Interviewer: The target is a Gnk2-homologous domain-containing protein from Pentapetalae: MGYLPKQAAAMIGLLLLCSNVISVPDTSITSVLCNSGSYSEGDPFATSLAFVLQDLETLTPERKGYDYFNISPYPNAFAYGHAACNQNLTTSDCATCLGAAKTVLLATCQSRIGSRSVLHDCTIRYEQYPFDD

The starting design is a 94-residue minibinder: QRIYEFPGDGLLYEEIIFDENGNPVGSIYRDTEESSEGRALLNMPDEKVKRIFRKMLGRREDKSPEELEKLVEETLEAENKEREEYKRLLEEQQ

Backbone model:
């Protein structure tokens, strides 16, 4: 009984030391910008944005080069988006990073009309206007 | 309706400051490249907008060059309709 807790503590200590090494994907936050403007509950932009963010997260990891721009398909209230991952990531790691980036963006820039979330290994940006990165 | 050159709102970006644990702890408002792009949108040349749309629409679907150009033109027309409506609303606020 005494050996098991000590061995478990040593394994936990080793795991904690390994977690201090930069993990893959590295989702540490580099920069988050939120546009100063906000949209209200019920604004059709909210629907357009939800489409764009889901599409960016889902399709970018499946594109060679991990670099994907989109626009919402509706004829008004356009949302414009861009996502990219470090080229060295696997498809799965790119998807994980973009999921983290989307979470950071939505938690930090709630209801904003534009945002850029830059993590170490990936980025997501959206705007109400066409842009080129 | 979206704000492209609306004074006071949407002209600046808030840069979020994070602690070592990833928690937001403050912010600063900045005039950034992104805010300059937003301010210029109403006057953005159609050819620049079309170039962006080709990038955004061409990567989503397998389309012939002719089909892509038609979609780009249709999307530009829809975007210009929104920009004209925004200009009209600005005039009504005057």
């Amino acid at each position: 009984m005494g050996y098991l807790p000590k061995q478990a503590a040593a394994m936990i200590g080793l795991l904690l030391l390994c977690s201090n090494v930069i993990s893959v994907p590295d989702t540490s936050i580099t920069s988050v910008l939120c546009n100063s403007g906000s949209y209200s509950e019920g604004d059709p932009f909210a629907t357009s944005l939800a489409f764009v963010l889901q599409d960016l997260e889902t399709l970018t990891p499946e594109r060679k080069g991990y670099d994907y721009f989109n626009i919402s398909p509706y004829p008004n209230a356009f949302a414009y988006g861009h996502a990219a991952c470090n080229q060295n990531l696997t498809t799965s790691d790119c998807a994980t990073c973009l999921g983290a980036a989307k979470t950071v963006l939505l938690a930090t820039c709630q209801s904003r009309i534009g945002s850029r979330s830059v993590l170490h290994d990936c980025t997501i940006r959206y705007e109400q206007y066409p842009f080129d990165d | 309706q979206r704000i492209y050159e609306f004074p006071g709102d949407g002209l600046l970006y808030e840069e979020i400051i994070f602690d070592e644990n990833g928690n937001p702890v403050g912010s600063i408002y900045r005039d950034t490249e992104e805010s300059s792009e937003g301010r210029a949108l109403l006057n953005m040349p159609d050819e620049k907008v079309k170039r962006i749309f080709r990038k955004m629409l061409g990567r989503r679907e397998d389309k012939s060059p002719e089909e892509l150009e038609k979609l780009v033109e249709e999307t530009l027309e829809a975007e210009n309709k929104e920009r004209e409506e925004y200009k009209r609303l600005l005039e009504e606020q005057q």

Where do they meet?

Designer: The binder's first strand pairs with the target strand carrying V32 and C34. Its first helix meets target R116, R125 and Y129, its second covers target F69, I71, Y80 and P130, and its third rests on target F78. The structures, like every gain, loss or tie, are computed estimates rather than measurements. Each trial alters the baseline, the best binder so far.

Interviewer: What is the verdict on I3→L with L57→A: tighter, looser or the same?

Designer: Far looser, by prediction. Binder I3 only grazes the target, while L57 rests on target I71. Alanine may leave a gap there, but the variant has no reliable pose and neither substitution is isolated.

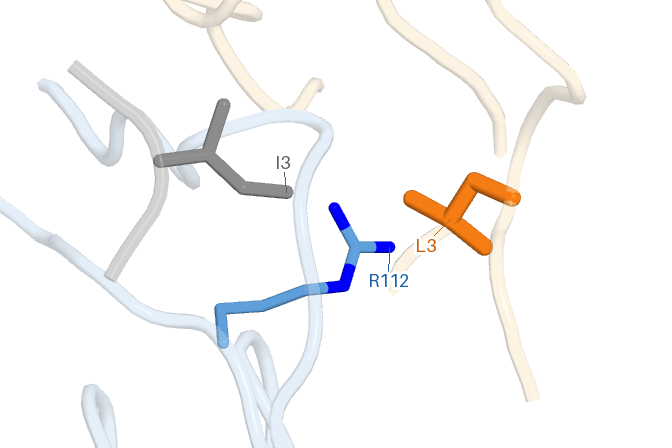
I3→L overlaid on the earlier pose near target R112, with the old side chain gray, the new orange and target residues blue. Each close-up shows one of several predicted models, with close polar atoms joined by dashes; a bond that most other predictions lack is treated as absent in the text.

Interviewer: Comment on what L41→Y does to binding.

Designer: It favours predicted binding and enters the baseline. Both side chains lie against target Y129 and P130, and an aromatic ring plausibly fits those two rings better.

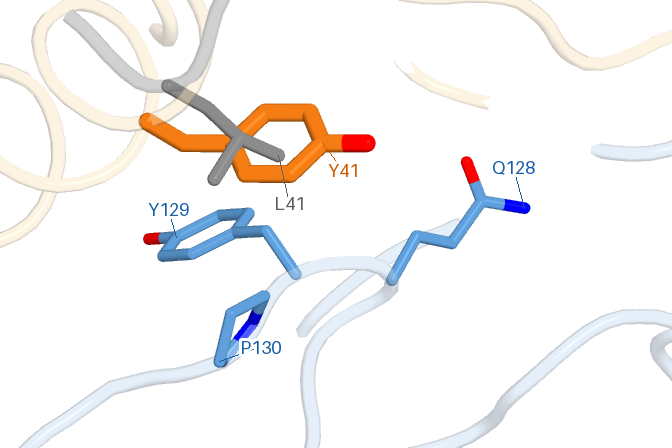
L41→Y beside target Q128, Y129 and P130.

Interviewer: Would E15→R alter the binder's hold?

Designer: Yes, it is expected to compromise it severely. Either residue touches target L33, but binder R2 loses contacts, including its salt bridge to target D43. The local packing doesn't explain the drop.

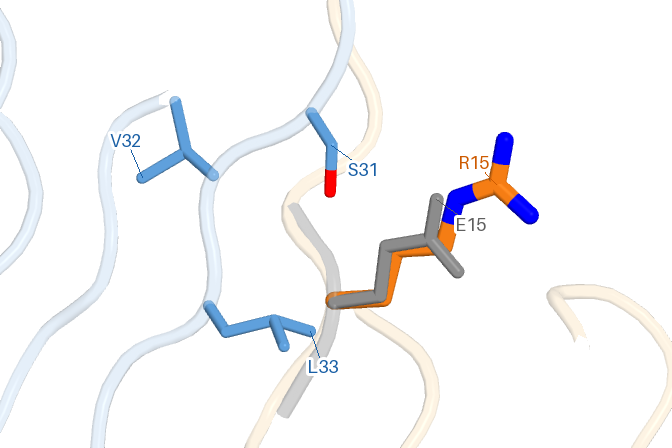
E15→R beside target S31, V32 and L33.

Interviewer: Does D9→L favour binding or disfavour it?

Designer: Neither, the prediction suggests, so the baseline stands. This loop position makes no lasting target contact with either side chain.

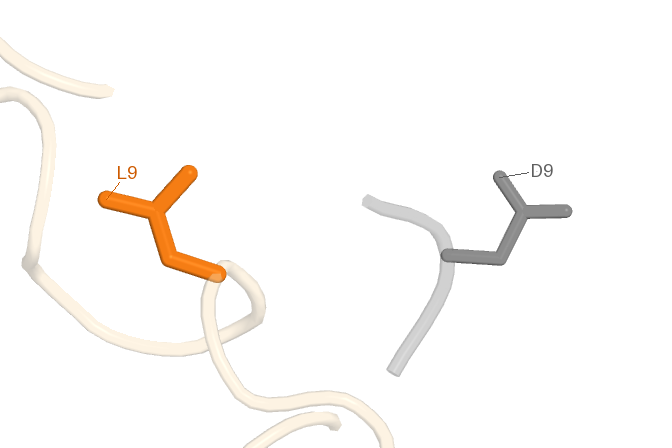
D9→L, with the old binder overlaid on the new pose.

Interviewer: How would you describe the impact of K55→V with E79→K?

Designer: Strongly negative, as modelled. Valine gives up the lysine's packing on target F69 and salt bridge to target D132. Binder position 79 trades a hydrogen bond with target Y80 for one with the backbone of target Q128. Either change could be responsible.

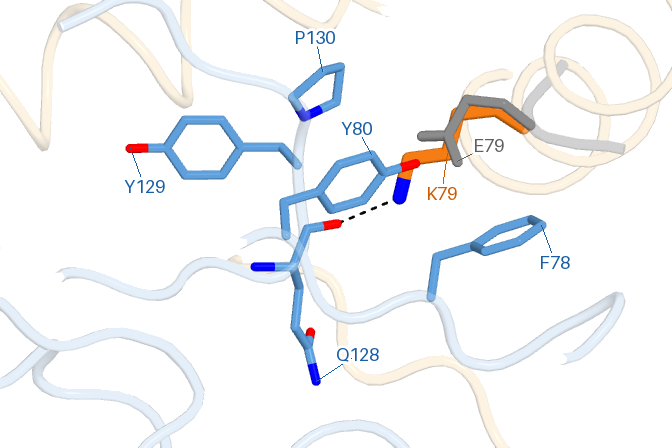
E79→K near target F78, Y80 and Q128.

Interviewer: Which binds more tightly, the E37→T variant or the baseline?

Designer: The baseline is predicted to. Threonine still touches target Y129, but being short and uncharged it loses the salt bridge to target R125, the likely cost.

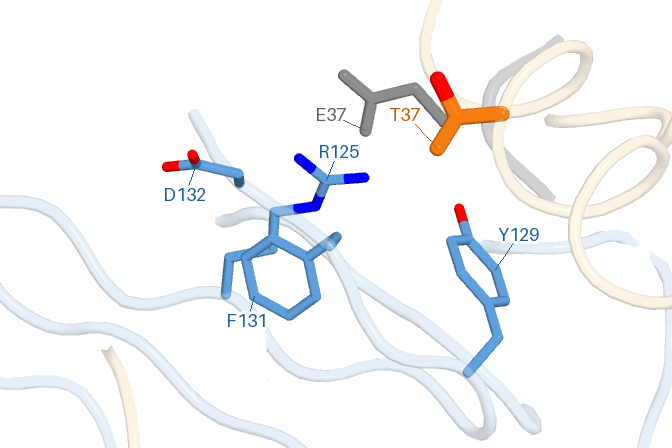
E37→T near target R125 and Y129.

Interviewer: Is E34→Q tighter, looser or the same?

Designer: About the same, by computation, and it isn't kept. The backbone hydrogen bond to target Y129 survives, while the salt bridge to target R116 goes. That bridge appears dispensable.

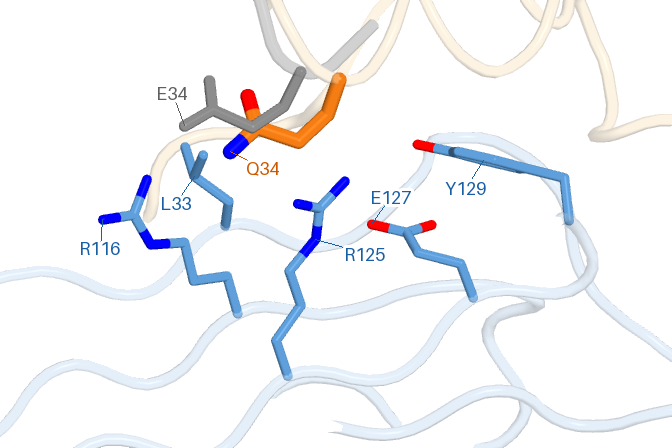
E34→Q near target R116, R125 and Y129.

Interviewer: Tell me how E14→Y with Y41→W affects binding.

Designer: The pair disfavours predicted binding. Binder Y14 keeps the strand pairing and adds packing, but replaces the salt bridge to target R112 with a hydrogen bond. Binder W41 retains the tyrosine's partners. The lost charge is a plausible cause, though tryptophan may contribute.

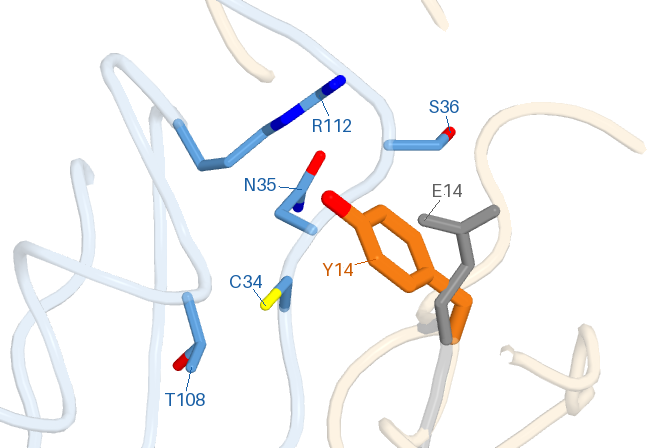
E14→Y beside target C34, N35, S36 and R112.

Interviewer: Would F53→K change the hold on the target?

Designer: Yes, the modelled hold weakens greatly, and no dependable pose emerges. Binder F53 sits against target Y80 and P130, a largely nonpolar patch where burying a charge is probably costly.

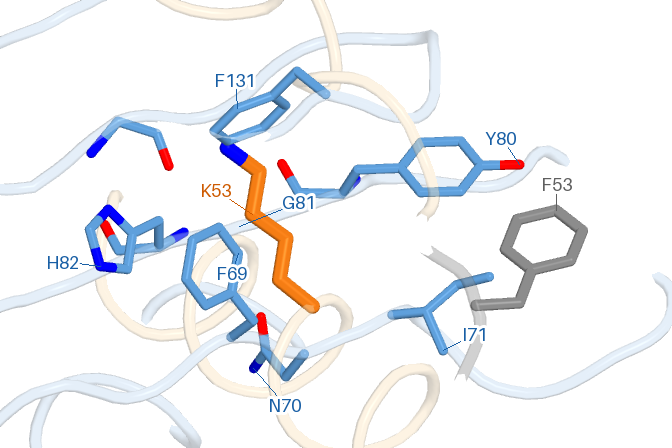
F53→K overlaid on the earlier pose near target F69, I71 and Y80.

Interviewer: Does I52→M with L57→F favour binding or disfavour it?

Designer: It heavily disfavours it in the prediction. Binder I52 fits against target P130 and F131, and binder L57 against target I71. Both replacements are hydrophobic, so shape may matter, but the variant cannot be placed reliably and their effects cannot be separated.

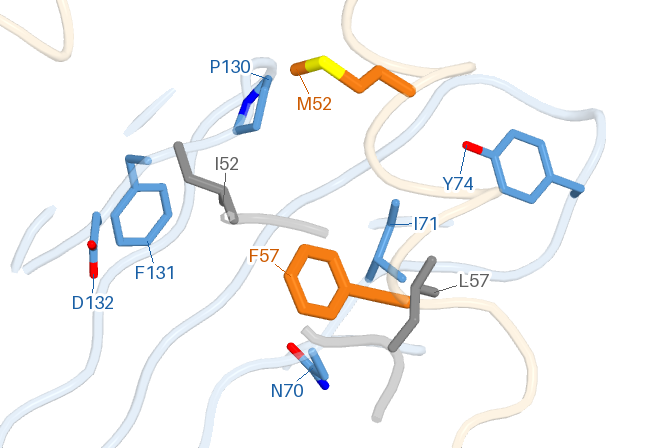
I52→M and L57→F overlaid on the earlier pose near target I71, P130 and F131.

Interviewer: What is the impact of P7→Q with E82→R?

Designer: Positive, as computed, and both join the baseline. Binder E82 only skims the target, whereas the longer arginine donates a hydrogen bond to the backbone of target Q128. Binder position 7 goes from marginal contact to nothing steady. The new bond may help, but the credit belongs to the pair.

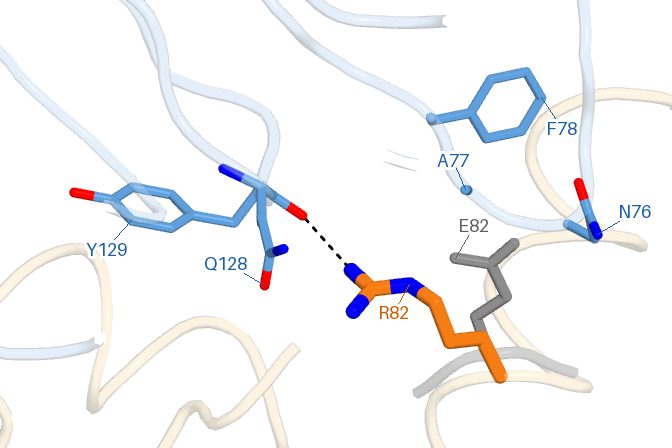
E82→R near target N76, F78 and Q128.

Interviewer: Compare Y13→N with the baseline: which is tighter?

Designer: The baseline, by prediction. Binder Y13 lies along target L33, C34 and N35 and hydrogen bonds to target N35, E127 and Y129. Asparagine hardly reaches the target, apparently too short for that double job, and neighbouring backbone bonds rearrange.

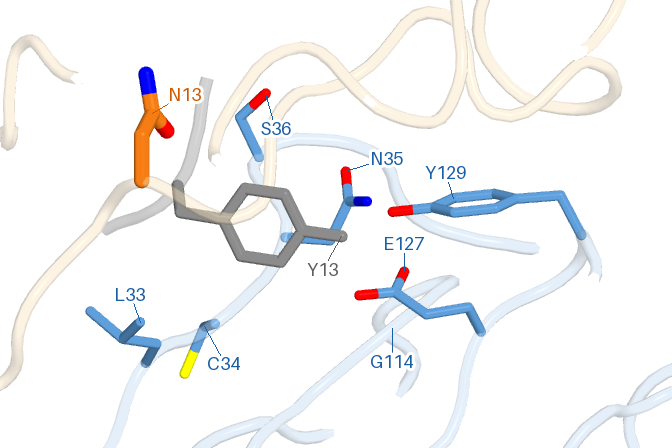
Y13→N near target L33, N35, E127 and Y129.

Interviewer: Your verdict on Y13→T with I16→E?

Designer: Much looser, as modelled, with no trustworthy pose. Besides removing the tyrosine, this puts a charge where binder I16 nestles against target V32, C34 and T108. Both could hurt.

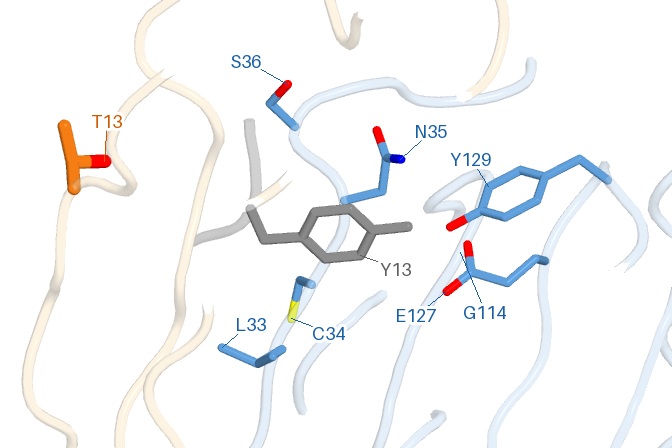
Y13→T overlaid on the earlier pose near target L33, N35, E127 and Y129.

Interviewer: Comment on whether R2→I with E34→Y favours or disfavours binding.

Designer: It is predicted to do neither, so the baseline stays. Binder position 2 remains peripheral. Binder Y34 exchanges the salt bridge to target R116 for a hydrogen bond and lies against target L33, R116 and R125, again suggesting that this acid is optional.

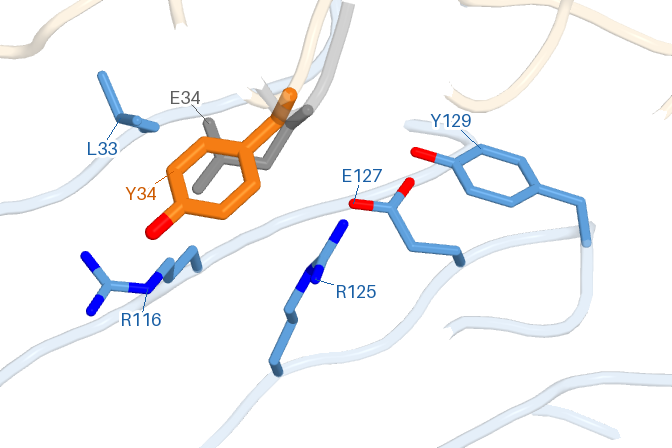
E34→Y near target L33, R116 and R125.

Interviewer: Would D9→L with E33→K alter the hold?

Designer: Yes, it is expected to tighten, and both are carried forward. Neither original residue has a steady contact. Binder L9 now leans on target Y129, while binder K33 approaches target R116 and R125, which would ordinarily repel it. Leucine alone is neutral on an earlier baseline, so its packing may depend on context. The contacts don't fully explain the gain.

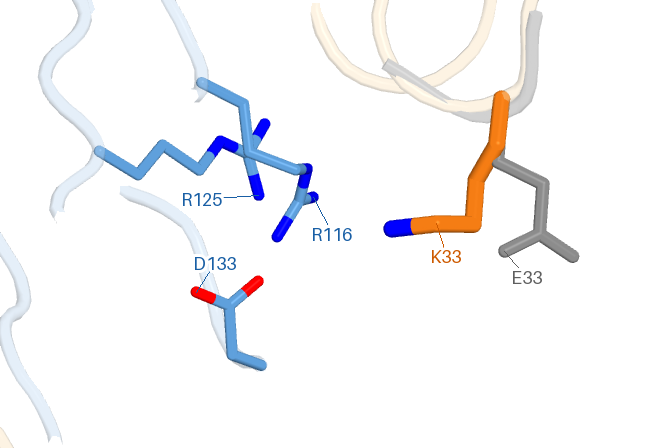
E33→K near target R116, R125 and D133.

Interviewer: Does L12→A with E37→I favour binding or disfavour it?

Designer: It sharply disfavours computed binding. Alanine preserves the backbone bonds to target S36, while isoleucine keeps touching target Y129 but loses the bridge to target R125. That echoes E37→T, although alanine may add to the damage.

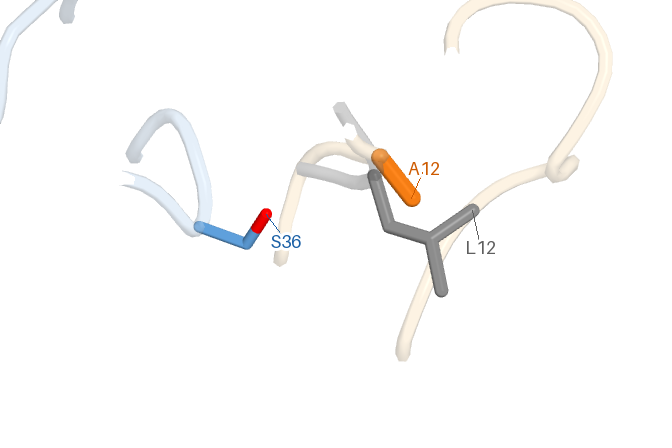
L12→A beside target S36.

Interviewer: How would you describe the impact of E14→F?

Designer: Negative, according to the prediction. The backbone bond to target C34 persists and the ring lies against target R112, but the salt bridge disappears. As with tyrosine here, extra packing seems a poor exchange for the charge pair.

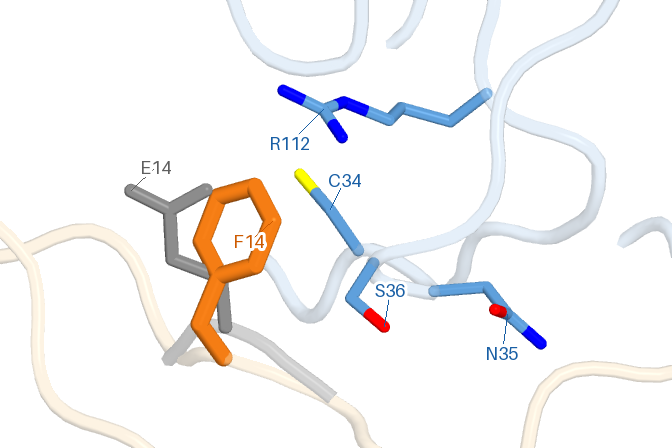
E14→F beside target C34, S36 and R112.

Interviewer: Which binds more tightly, E15→I with R60→H or the baseline?

Designer: Neither; they are modelled as about equivalent, and the baseline remains. Isoleucine only brushes target L33, and histidine drops the hydrogen bond to target N70. Neither original contact looks essential.

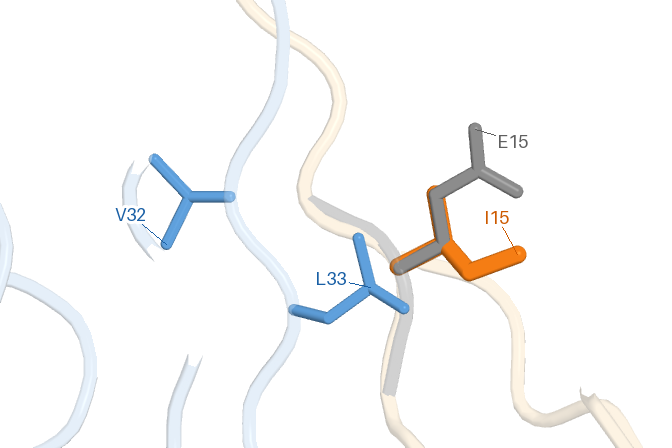
E15→I beside target V32 and L33.

Interviewer: Is L12→M with E15→D tighter, looser or the same?

Designer: Far looser, by prediction. The backbone bonds to target S36 and the packing on target L33 vanish at these positions. The pose shifts, with binder S27 now pairing with target V32 and C34. Aspartate's poor fit to strands might contribute, but it isn't tested alone.

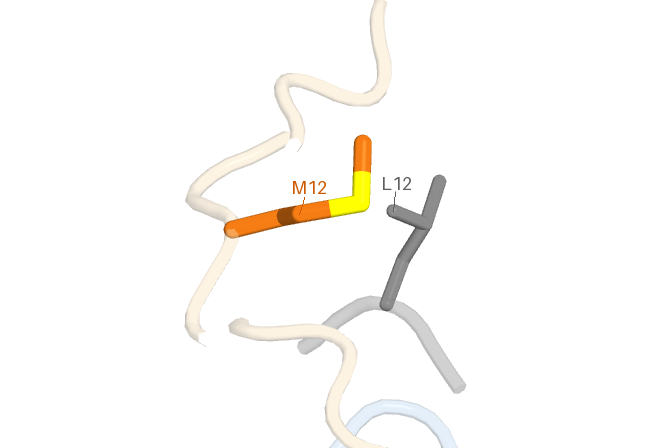
L12→M, with the old binder overlaid on the new pose.

Interviewer: Which design ranks best overall?

Designer: The one carrying P7→Q, D9→L, E33→K, L41→Y and E82→R: QRIYEFQGLGLLYEEIIFDENGNPVGSIYRDTKESSEGRAYLNMPDEKVKRIFRKMLGRREDKSPEELEKLVEETLEAENKRREEYKRLLEEQQ

It ranks far above the start, with a confidently predicted interface. In this complex, binder Q7 also hydrogen bonds to target D43 and Q128.

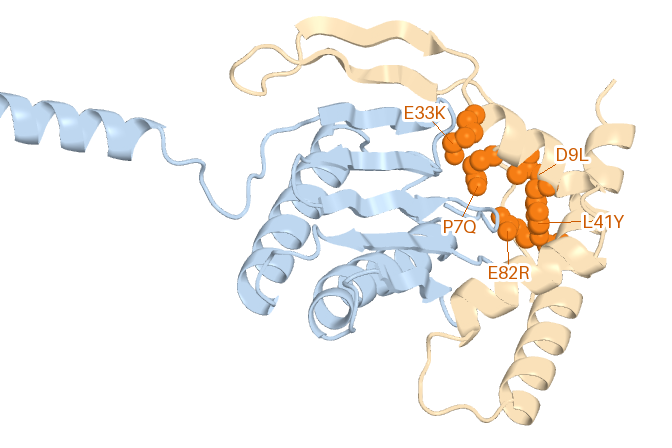
The final complex, with the target pale blue, the binder pale orange and side chains that differ from the start as orange spheres.

Interviewer: What does this target want from a binder?

Designer: The predictions favour backbone pairing along target V32 to S36, with tyrosine at binder position 13 and probably a nonpolar residue at 16. They favour glutamates at binder positions 14 and 37, facing target R112 and R125, whereas the acid at binder position 34 is replaceable. They prefer binder Y41 over leucine against target Y129 and P130, and retain binder I52, F53 and L57 on the nonpolar patch. Support for binder I52 and L57 comes only from paired substitutions, as it does for K55, E79 and the adopted Q7, L9, K33 and R82.

On the binder, they argue against lysine at 53, arginine at 15, shrinking 13, or giving up the salt bridges at 14 and 37, even for more packing.